# Shaping a nanobody against a DUF4160 protein

The target was a DUF4160 domain-containing protein from Pseudomonadota, possibly one domain of a longer chain.

Target sequence: MVTTARFDDVRVVIYSNDHRPCHVHVMNWEHEAVFHLRCPEGPPQLRINYGFTYRRLKLLCALLTEDLAYQCQQWKEIHGDFD

Starting nanobody (VHH): DVQLVESGGGLVQPGGSLRLSCAYSGSDPDVYFMDWYRQAPGKERELVAGIFAFENAGADSTNYADSVKGRFTISRDSAKNTVYLQMNSLKPEDTAVYYCNAFWFSEYGITYYWGQGTQVTVSS

Backbone model:
């Protein structure tokens, strides 16, 4: 498990034992969402949401889009390829 | 730039239905959020419904205000570059100018676009 970013109360995490396609988990104390990164071009696509509001998901998607190059690099360092 | 054109507003009796359309056109990249907002005279603009514009749009990508849940349905037709708001069981409280809003992602940043609005009037 690698924390690749933090936004307020939220962590962005890549699990080393996960599988493709390239994705991140975004989580806080109570909530979790999974975004398919669609590396390298993106944009990130919401796959699963557990508890985040629509407004929070829009913000999280925007933040991931702006950080996409770094997140895709971290995925590739952990898993070797995007697919 | 993205251009948004709303249509489908009008005058309808309580209990009636209307279907609003928001057609979008413009440059790349693709539109990624499409929201409907409404604003009644003297009130703040409020979110009515929203949809993520995914390639593979699952049921997990829609949102509704509590006041319209079960009555309004947002949908999209990516082949026509159009988002719809189906409004059923309309009430006088639904009277407002309805705006579509696009949240556009690109490798160059984030952009908002607003339509000019379409009037919906629910009156007996």
């Amino acid at each position: 498990m690698v924390t690749t970013a933090r936004f307020d109360d939220v962590r962005v995490v890549i699990y080393s034992n996960d599988h493709r396609p390239c994705h991140v988990h975004v989580m806080n104390w109570e909530h979790e969402a999974v975004f398919h990164l669609r590396c390298p071009e993106g944009p990130p696509q919401l796959r699963i949401n557990y508890g985040f509001t629509y407004r929070r998901l829009k913000l999280l998607c925007a933040l991931l889009t702006e950080d996409l190059a770094y997140q895709c690099q971290q995925w590739k360092e952990i898993h070797g390829d995007f697919d | 730039d993205v251009q948004l054109v709303e249509s489908g507003g009008g005058l309808v009796q309580p209990g009636g239905s209307l279907r609003l359309s928001c057609a979008y056109s413009g440059s790349d990249p693709d539109v990624y959020f499409m929201d409907w907002y409404r604003q009644a005279p003297g009130k703040e603009r409020e979110l009515v419904a929203g949809i993520f514009a995914f390639e593979n749009a699952g049921a997990d990508s829609t949102n509704y205000a509590d006041s319209v849940k079960g009555r309004f349905t947002i949908s999209r037709d990516s082949a026509k570059n159009t988002v719809y708001l189906q409004m059923n069981s309309l009430k006088p409280e639904d009277t407002a100018v309805y705006y579509c809003n696009a949240f556009w992602f690109s490798e160059y940043g984030i952009t908002y676009y607003w339509g000019q609005g379409t009037q919906v009037t629910v009156s007996s």

The site spanned the target's strand residues H36 and Q45 to R47, loop residues R38, P43 and P44, and helical residues Y54, L57, K58, C61, A62, T65 and E66. Numbering ran sequentially along each chain, without an antibody scheme.

All structures and outcomes here were computed, and experiments might show otherwise. Each round made replacements in the best binder so far, called the baseline. The first baseline could not be placed reliably on the target.

## Round 1: F33D

The binder's F33, in CDR1, had no dependable contacts when it gave way to an acidic side chain. The variant scored below the baseline and was dropped. Its placement was uncertain too, leaving no structural explanation.

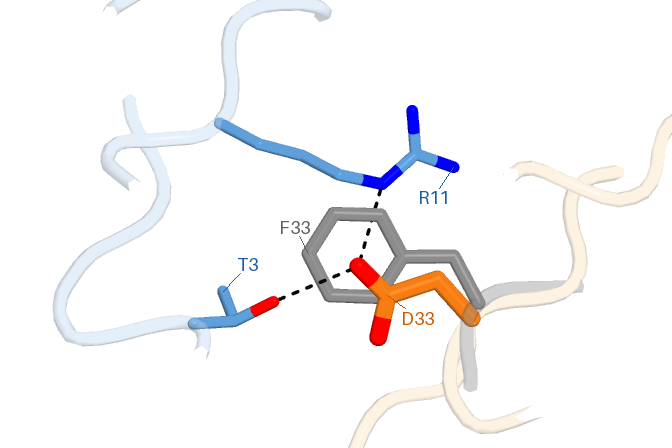
F33D near target T3 and R11, with the old binder laid onto the new pose, the old side chain gray, the new one orange and target residues blue. Each close-up shows one of several predicted models, with close polar atoms joined by dashes; the text follows the consensus of the predictions, so the two can differ.

## Round 2: F33L

Leucine kept the same position hydrophobic while removing its ring. This was expected to hurt binding, and F33 stayed. Again, no trustworthy pose emerged.

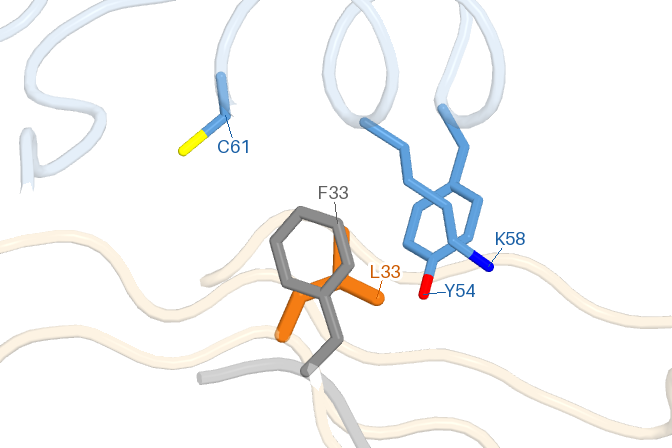
F33L with target Y54, K58 and C61.

## Round 3: F105D

In CDR3, the binder's F105, whose partners were unknown, became aspartate. The result was inferior by the score and was discarded. Losing a hydrophobic surface may have mattered, but the pose remained unresolved.

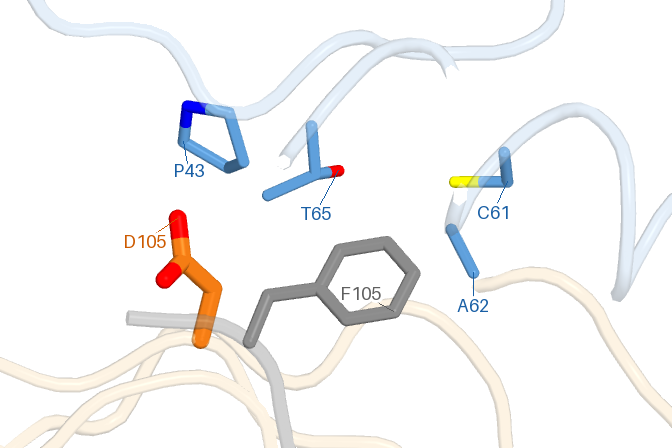
F105D with target P43, C61, A62 and T65.

## Round 4: G50N

The binder's G50, in CDR2, had no established contacts and gained an amide side chain. Binding was predicted to weaken, so glycine remained. The model still could not settle the binder's position.

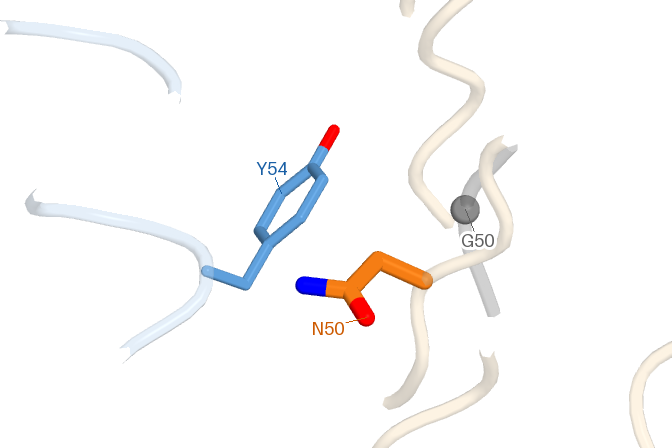
G50N with target Y54.

## Round 5: Y32D

Aspartate replaced the binder's Y32, a CDR1 aromatic with no assigned partners. The replacement was predicted to destabilize the complex and was rejected. No reliable contacts were available to explain why.

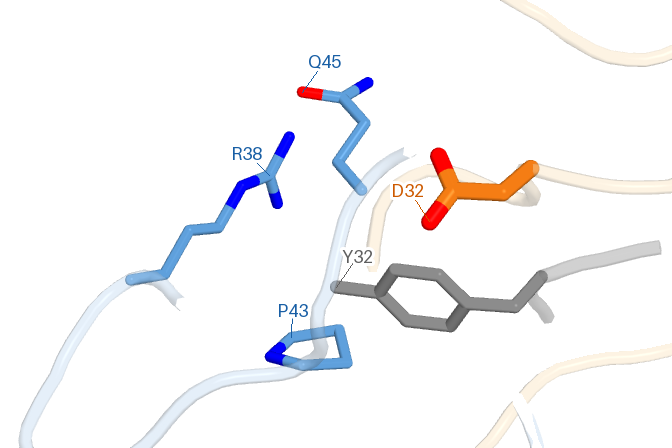
Y32D with target R38, P43 and Q45.

## Round 6: G50S

Serine offered a smaller polar group at binder position 50. It also scored below the baseline and was set aside, its docking still doubtful.

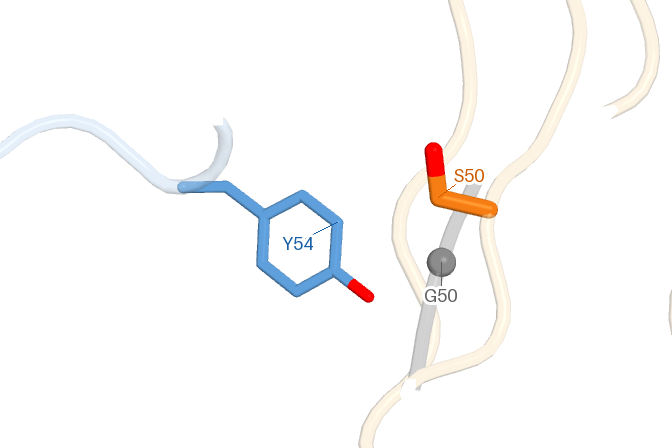
G50S with target Y54.

## Round 7: G50W

Tryptophan put a large ring system in place of the same glycine. The variant was inferior by the score, and the baseline stood. Three different side chains had now scored below glycine here, perhaps from lack of room, though no dependable pose confirmed this.

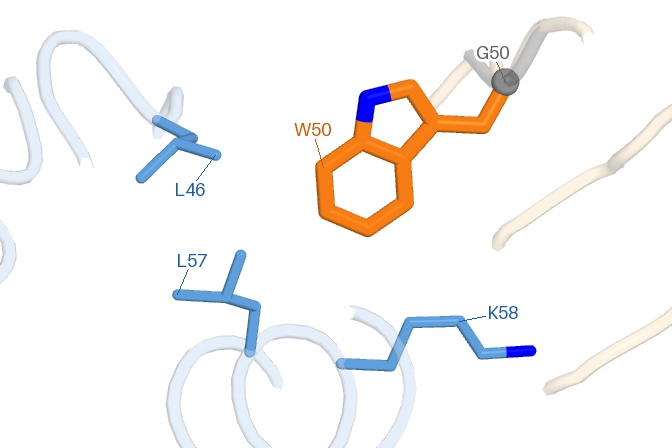
G50W with target L46, L57 and K58, the old binder laid onto the new pose.

## Round 8: F54A

The binder's F54, in CDR2 and without known partners, was trimmed to alanine. This was predicted to strengthen binding greatly, and the variant became the baseline.

A credible pose appeared, in which A54 lay against target L46 and made a backbone hydrogen bond to target Q45. Removing the ring probably let CDR2 approach the strand closely enough for main-chain bonding.

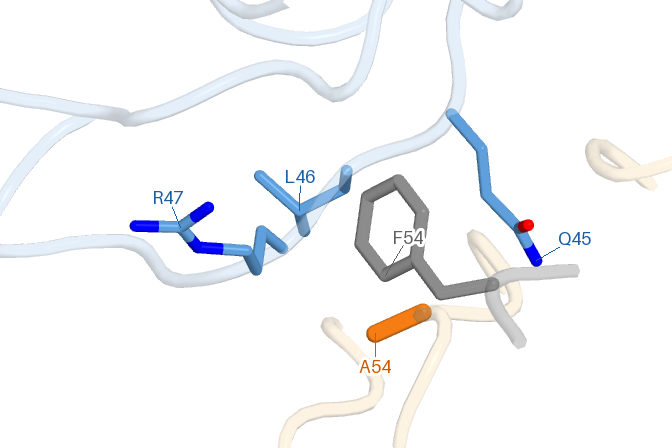
F54A with target Q45, L46 and R47, the old binder laid onto the new pose.

## Round 9: M34F and A54V

Two binder residues grew: M34 in CDR1, which grazed target Y54, and A54, which met target Q45 and L46. Together they scored far below the baseline and were discarded.

F34 still only grazed the tyrosine, while V54 kept L46 but lost the bond to Q45. The pose shifted. Binder D30 lost its salt bridge to target R38 and its contact with P43, and binder Y32 lost its hydrogen bond to R38. New packing by binder V31 and F105 apparently did not compensate. Crowding by valine was plausible, but neither replacement was tested alone.

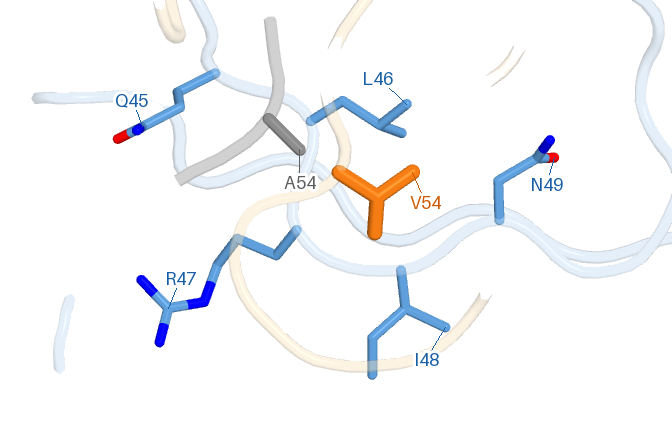
A54V with target Q45, L46, R47, I48 and N49.

## Round 10: E55D

The binder's E55, in CDR2, hydrogen-bonded to target H36, rested against H36 and Q45, and paired its backbone with that of L46. Shortening it to aspartate was predicted to destabilize the complex severely, so E55 stayed.

The pose became unreliable. Since the charge was unchanged, glutamate's extra methylene probably supplied necessary reach.

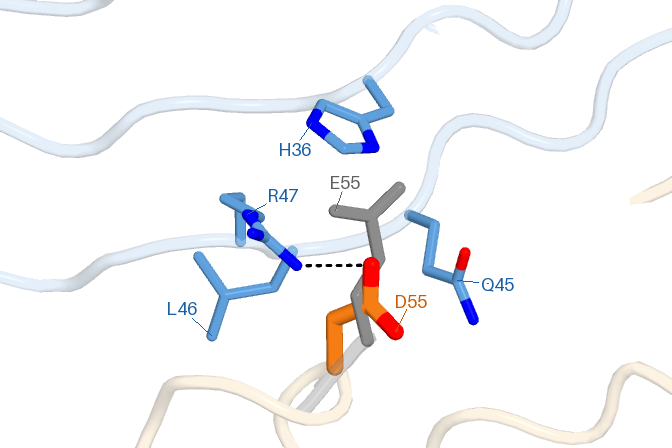
E55D with target H36, Q45, L46 and R47.

## Round 11: I51L

The binder's I51, in CDR2, made a backbone hydrogen bond to target Y54. Leucine scored about level with it, and the baseline was retained. The bond survived, as might be expected of a contact that did not use the binder's side chain.

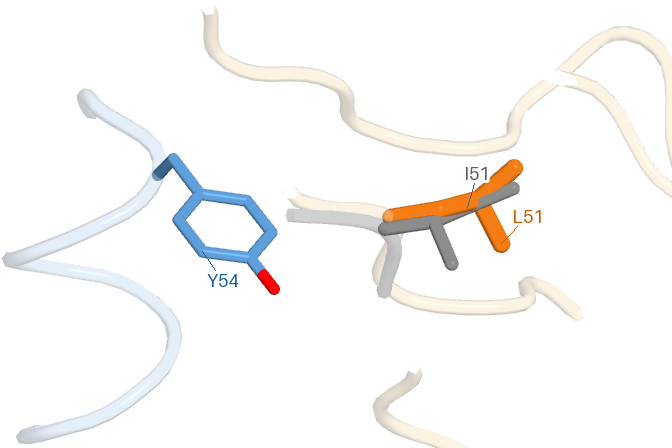
I51L with target Y54.

## Round 12: A59G and I110L

The binder's A59, in CDR2, brushed target L46 and R47, while its I110, in CDR3, sat against target A62 and T65. The paired replacements were expected to hurt binding and were not kept.

G59 brushed only L46, L110 made just glancing contact with A62 and E66, and binder D30 left target P43. Looser packing on the helix was a possible cause, though the two effects could not be separated.

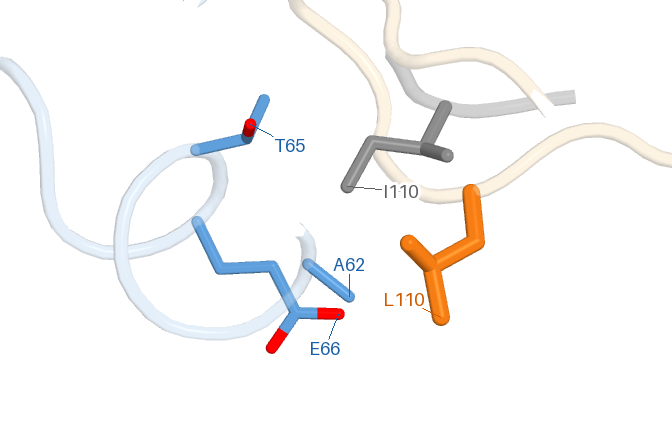
I110L with target A62, T65 and E66.

## Round 13: A54T

Threonine replaced the binder's A54, which touched target L46 and bonded to Q45. Predicted binding weakened sharply, and alanine remained.

Like valine, T54 kept L46 but lost the backbone bond, and binder D30 again left target P43. Both side chains branch close to the main chain, which suggested that the extra bulk held CDR2 off the strand.

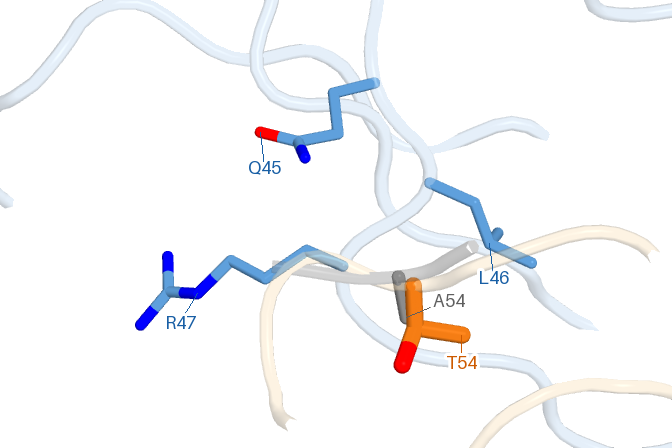
A54T with target Q45, L46 and R47.

## Round 14: F52I

The binder's F52, in CDR2, nestled among target F35, L46, Y54, L57 and C61. Isoleucine proved superior by the score and entered the baseline.

I52 kept L46, Y54 and L57, gave up F35 and C61, and reached K58. Binder F105 gained target A62, while binder D30 and F33 lost target P43 and Y54, respectively. A more compact hydrophobic group may have seated better between strand and helix, despite those losses.

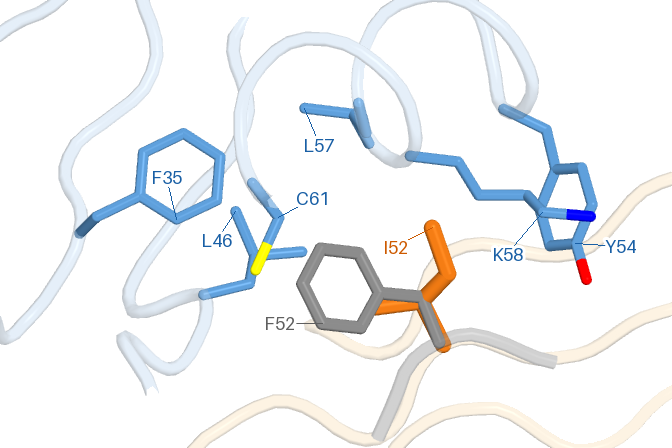
F52I with target F35, L46, Y54, L57, K58 and C61.

## Round 15: D35M

The binder's D35, in CDR1, formed a hydrogen bond to target Y54 and a salt bridge with K58. Methionine scored far below it and was rejected.

No reliable pose remained. An uncharged, largely nonpolar side chain could not reproduce those interactions, which had probably anchored the binder to the helix.

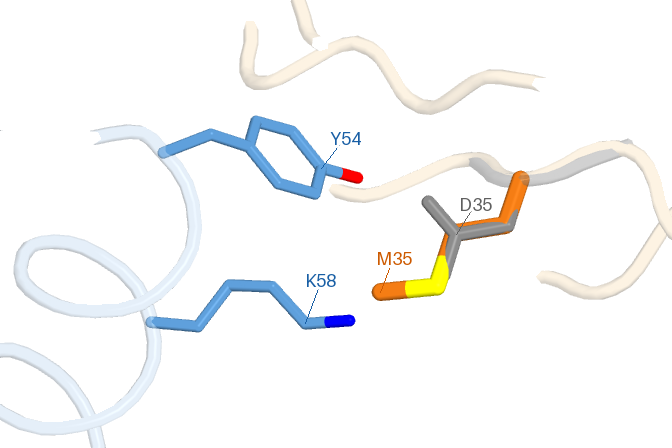
D35M with target Y54 and K58, the variant laid onto the earlier design's pose.

## Round 16: I52L and F105L

Leucine replaced both the binder's I52, which touched target L46, Y54, L57 and K58, and its F105, which covered target C61, A62 and T65. The pair was predicted to weaken binding, leaving the baseline unchanged.

L52 lost K58, L105 touched P43 and T65, and binder A53 lost its backbone bond to target Q45. Either replacement might have disturbed the fit.

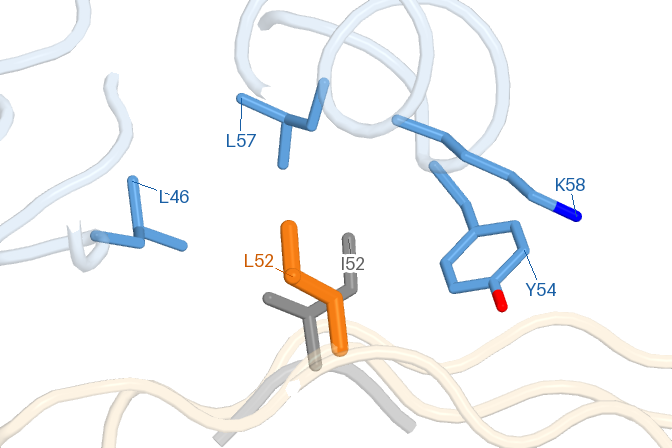
I52L with target L46, Y54, L57 and K58.

## Round 17: F105L

This time only the binder's F105, lying over target C61, A62 and T65, became leucine. The variant was far inferior by the score and was dropped.

L105 touched P43 and C61, and both binder A53 and A54 lost their backbone bonds to target Q45. In this background, a CDR3 change seemed to unsettle CDR2. The previous round's loss therefore could not simply be blamed on I52L.

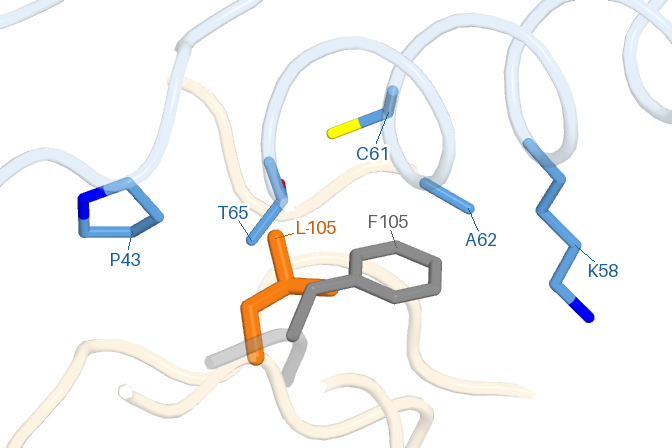
F105L with target P43, K58, C61, A62 and T65.

## Round 18: I52S

Serine replaced the binder's I52 amid target L46, Y54, L57 and K58. This was expected to hurt binding badly, and isoleucine stayed. The binder could no longer be placed with confidence, probably because a small polar group left the hydrophobic patch unfilled.

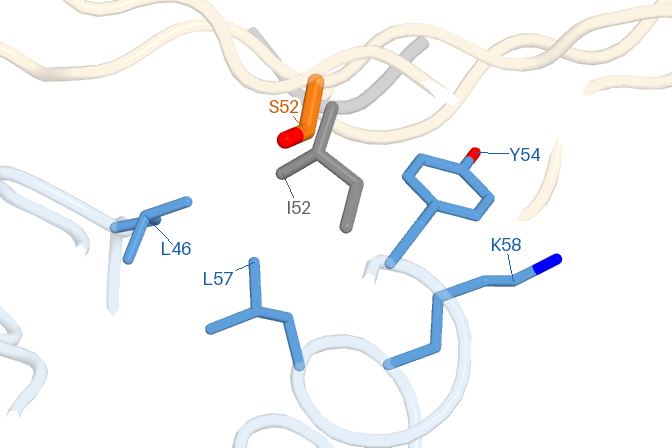
I52S with target L46, Y54, L57 and K58.

## Round 19: F33V and F105L

Two binder rings were removed: F33, which lay against target K58 and C61, and F105, against target C61, A62 and T65. The combination was predicted to stabilize the complex and became the baseline.

V33 kept only K58 and L105 only T65, while the backbone bonds to target Q45 survived. Because F105L alone had scored far below the same baseline, V33 evidently changed how leucine was accommodated. The reduced contacts did not explain the gain, and F33V was never tested alone.

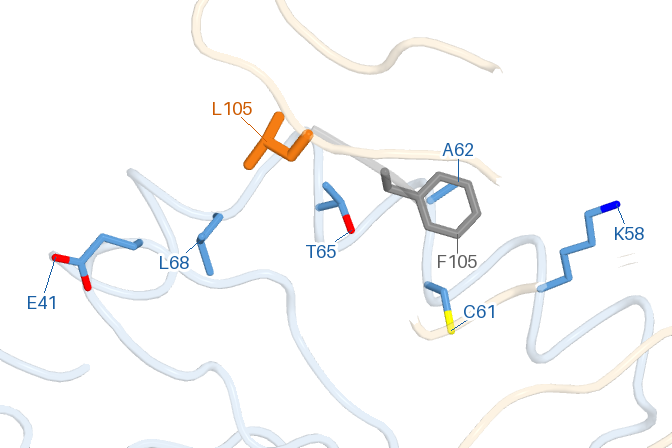
F105L with target E41, K58, C61, A62, T65 and L68.

## What the target wanted

The best design carried F33V, F52I, F54A and F105L. It scored far above the start and had a confidently predicted interface.

Final sequence: DVQLVESGGGLVQPGGSLRLSCAYSGSDPDVYVMDWYRQAPGKERELVAGIIAAENAGADSTNYADSVKGRFTISRDSAKNTVYLQMNSLKPEDTAVYYCNAFWLSEYGITYYWGQGTQVTVSS

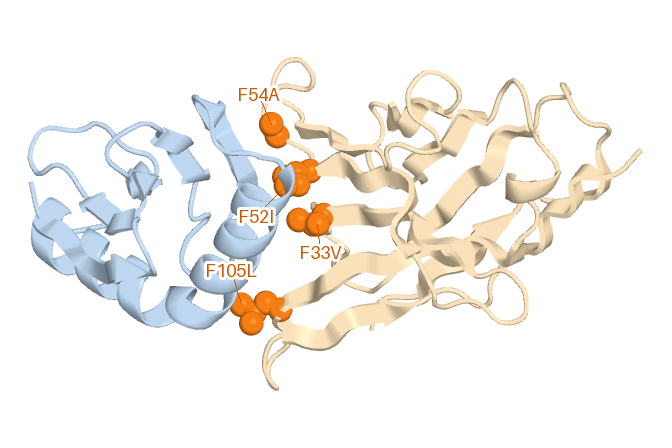
The final complex, with the target pale blue, the binder pale orange and side chains differing from the start as orange spheres.

Along the target's strand, the predictions favored a close approach by CDR2. Binder A53 and A54 made backbone bonds to target Q45, and position 54 did best when small. Binder E55 bonded to target H36 and L46 and formed a salt bridge with R47. Beside them, position 52 favored a compact hydrophobic residue against target L46, Y54, L57 and K58.

Two more acidic binder residues met basic partners. D35 engaged target K58 and Y54, while D30 paired with target R38, which binder Y32 also hydrogen-bonded. Hydrophobic binder residues V33, F103, L105 and I110 covered the target's helix at K58, A62 and T65.

The predictions argued against bulk or branching at binder position 54, a shorter acid at 55, a small polar residue at 52 and loss of the acid at 35. They favored leucine at 105 only in company with valine at 33.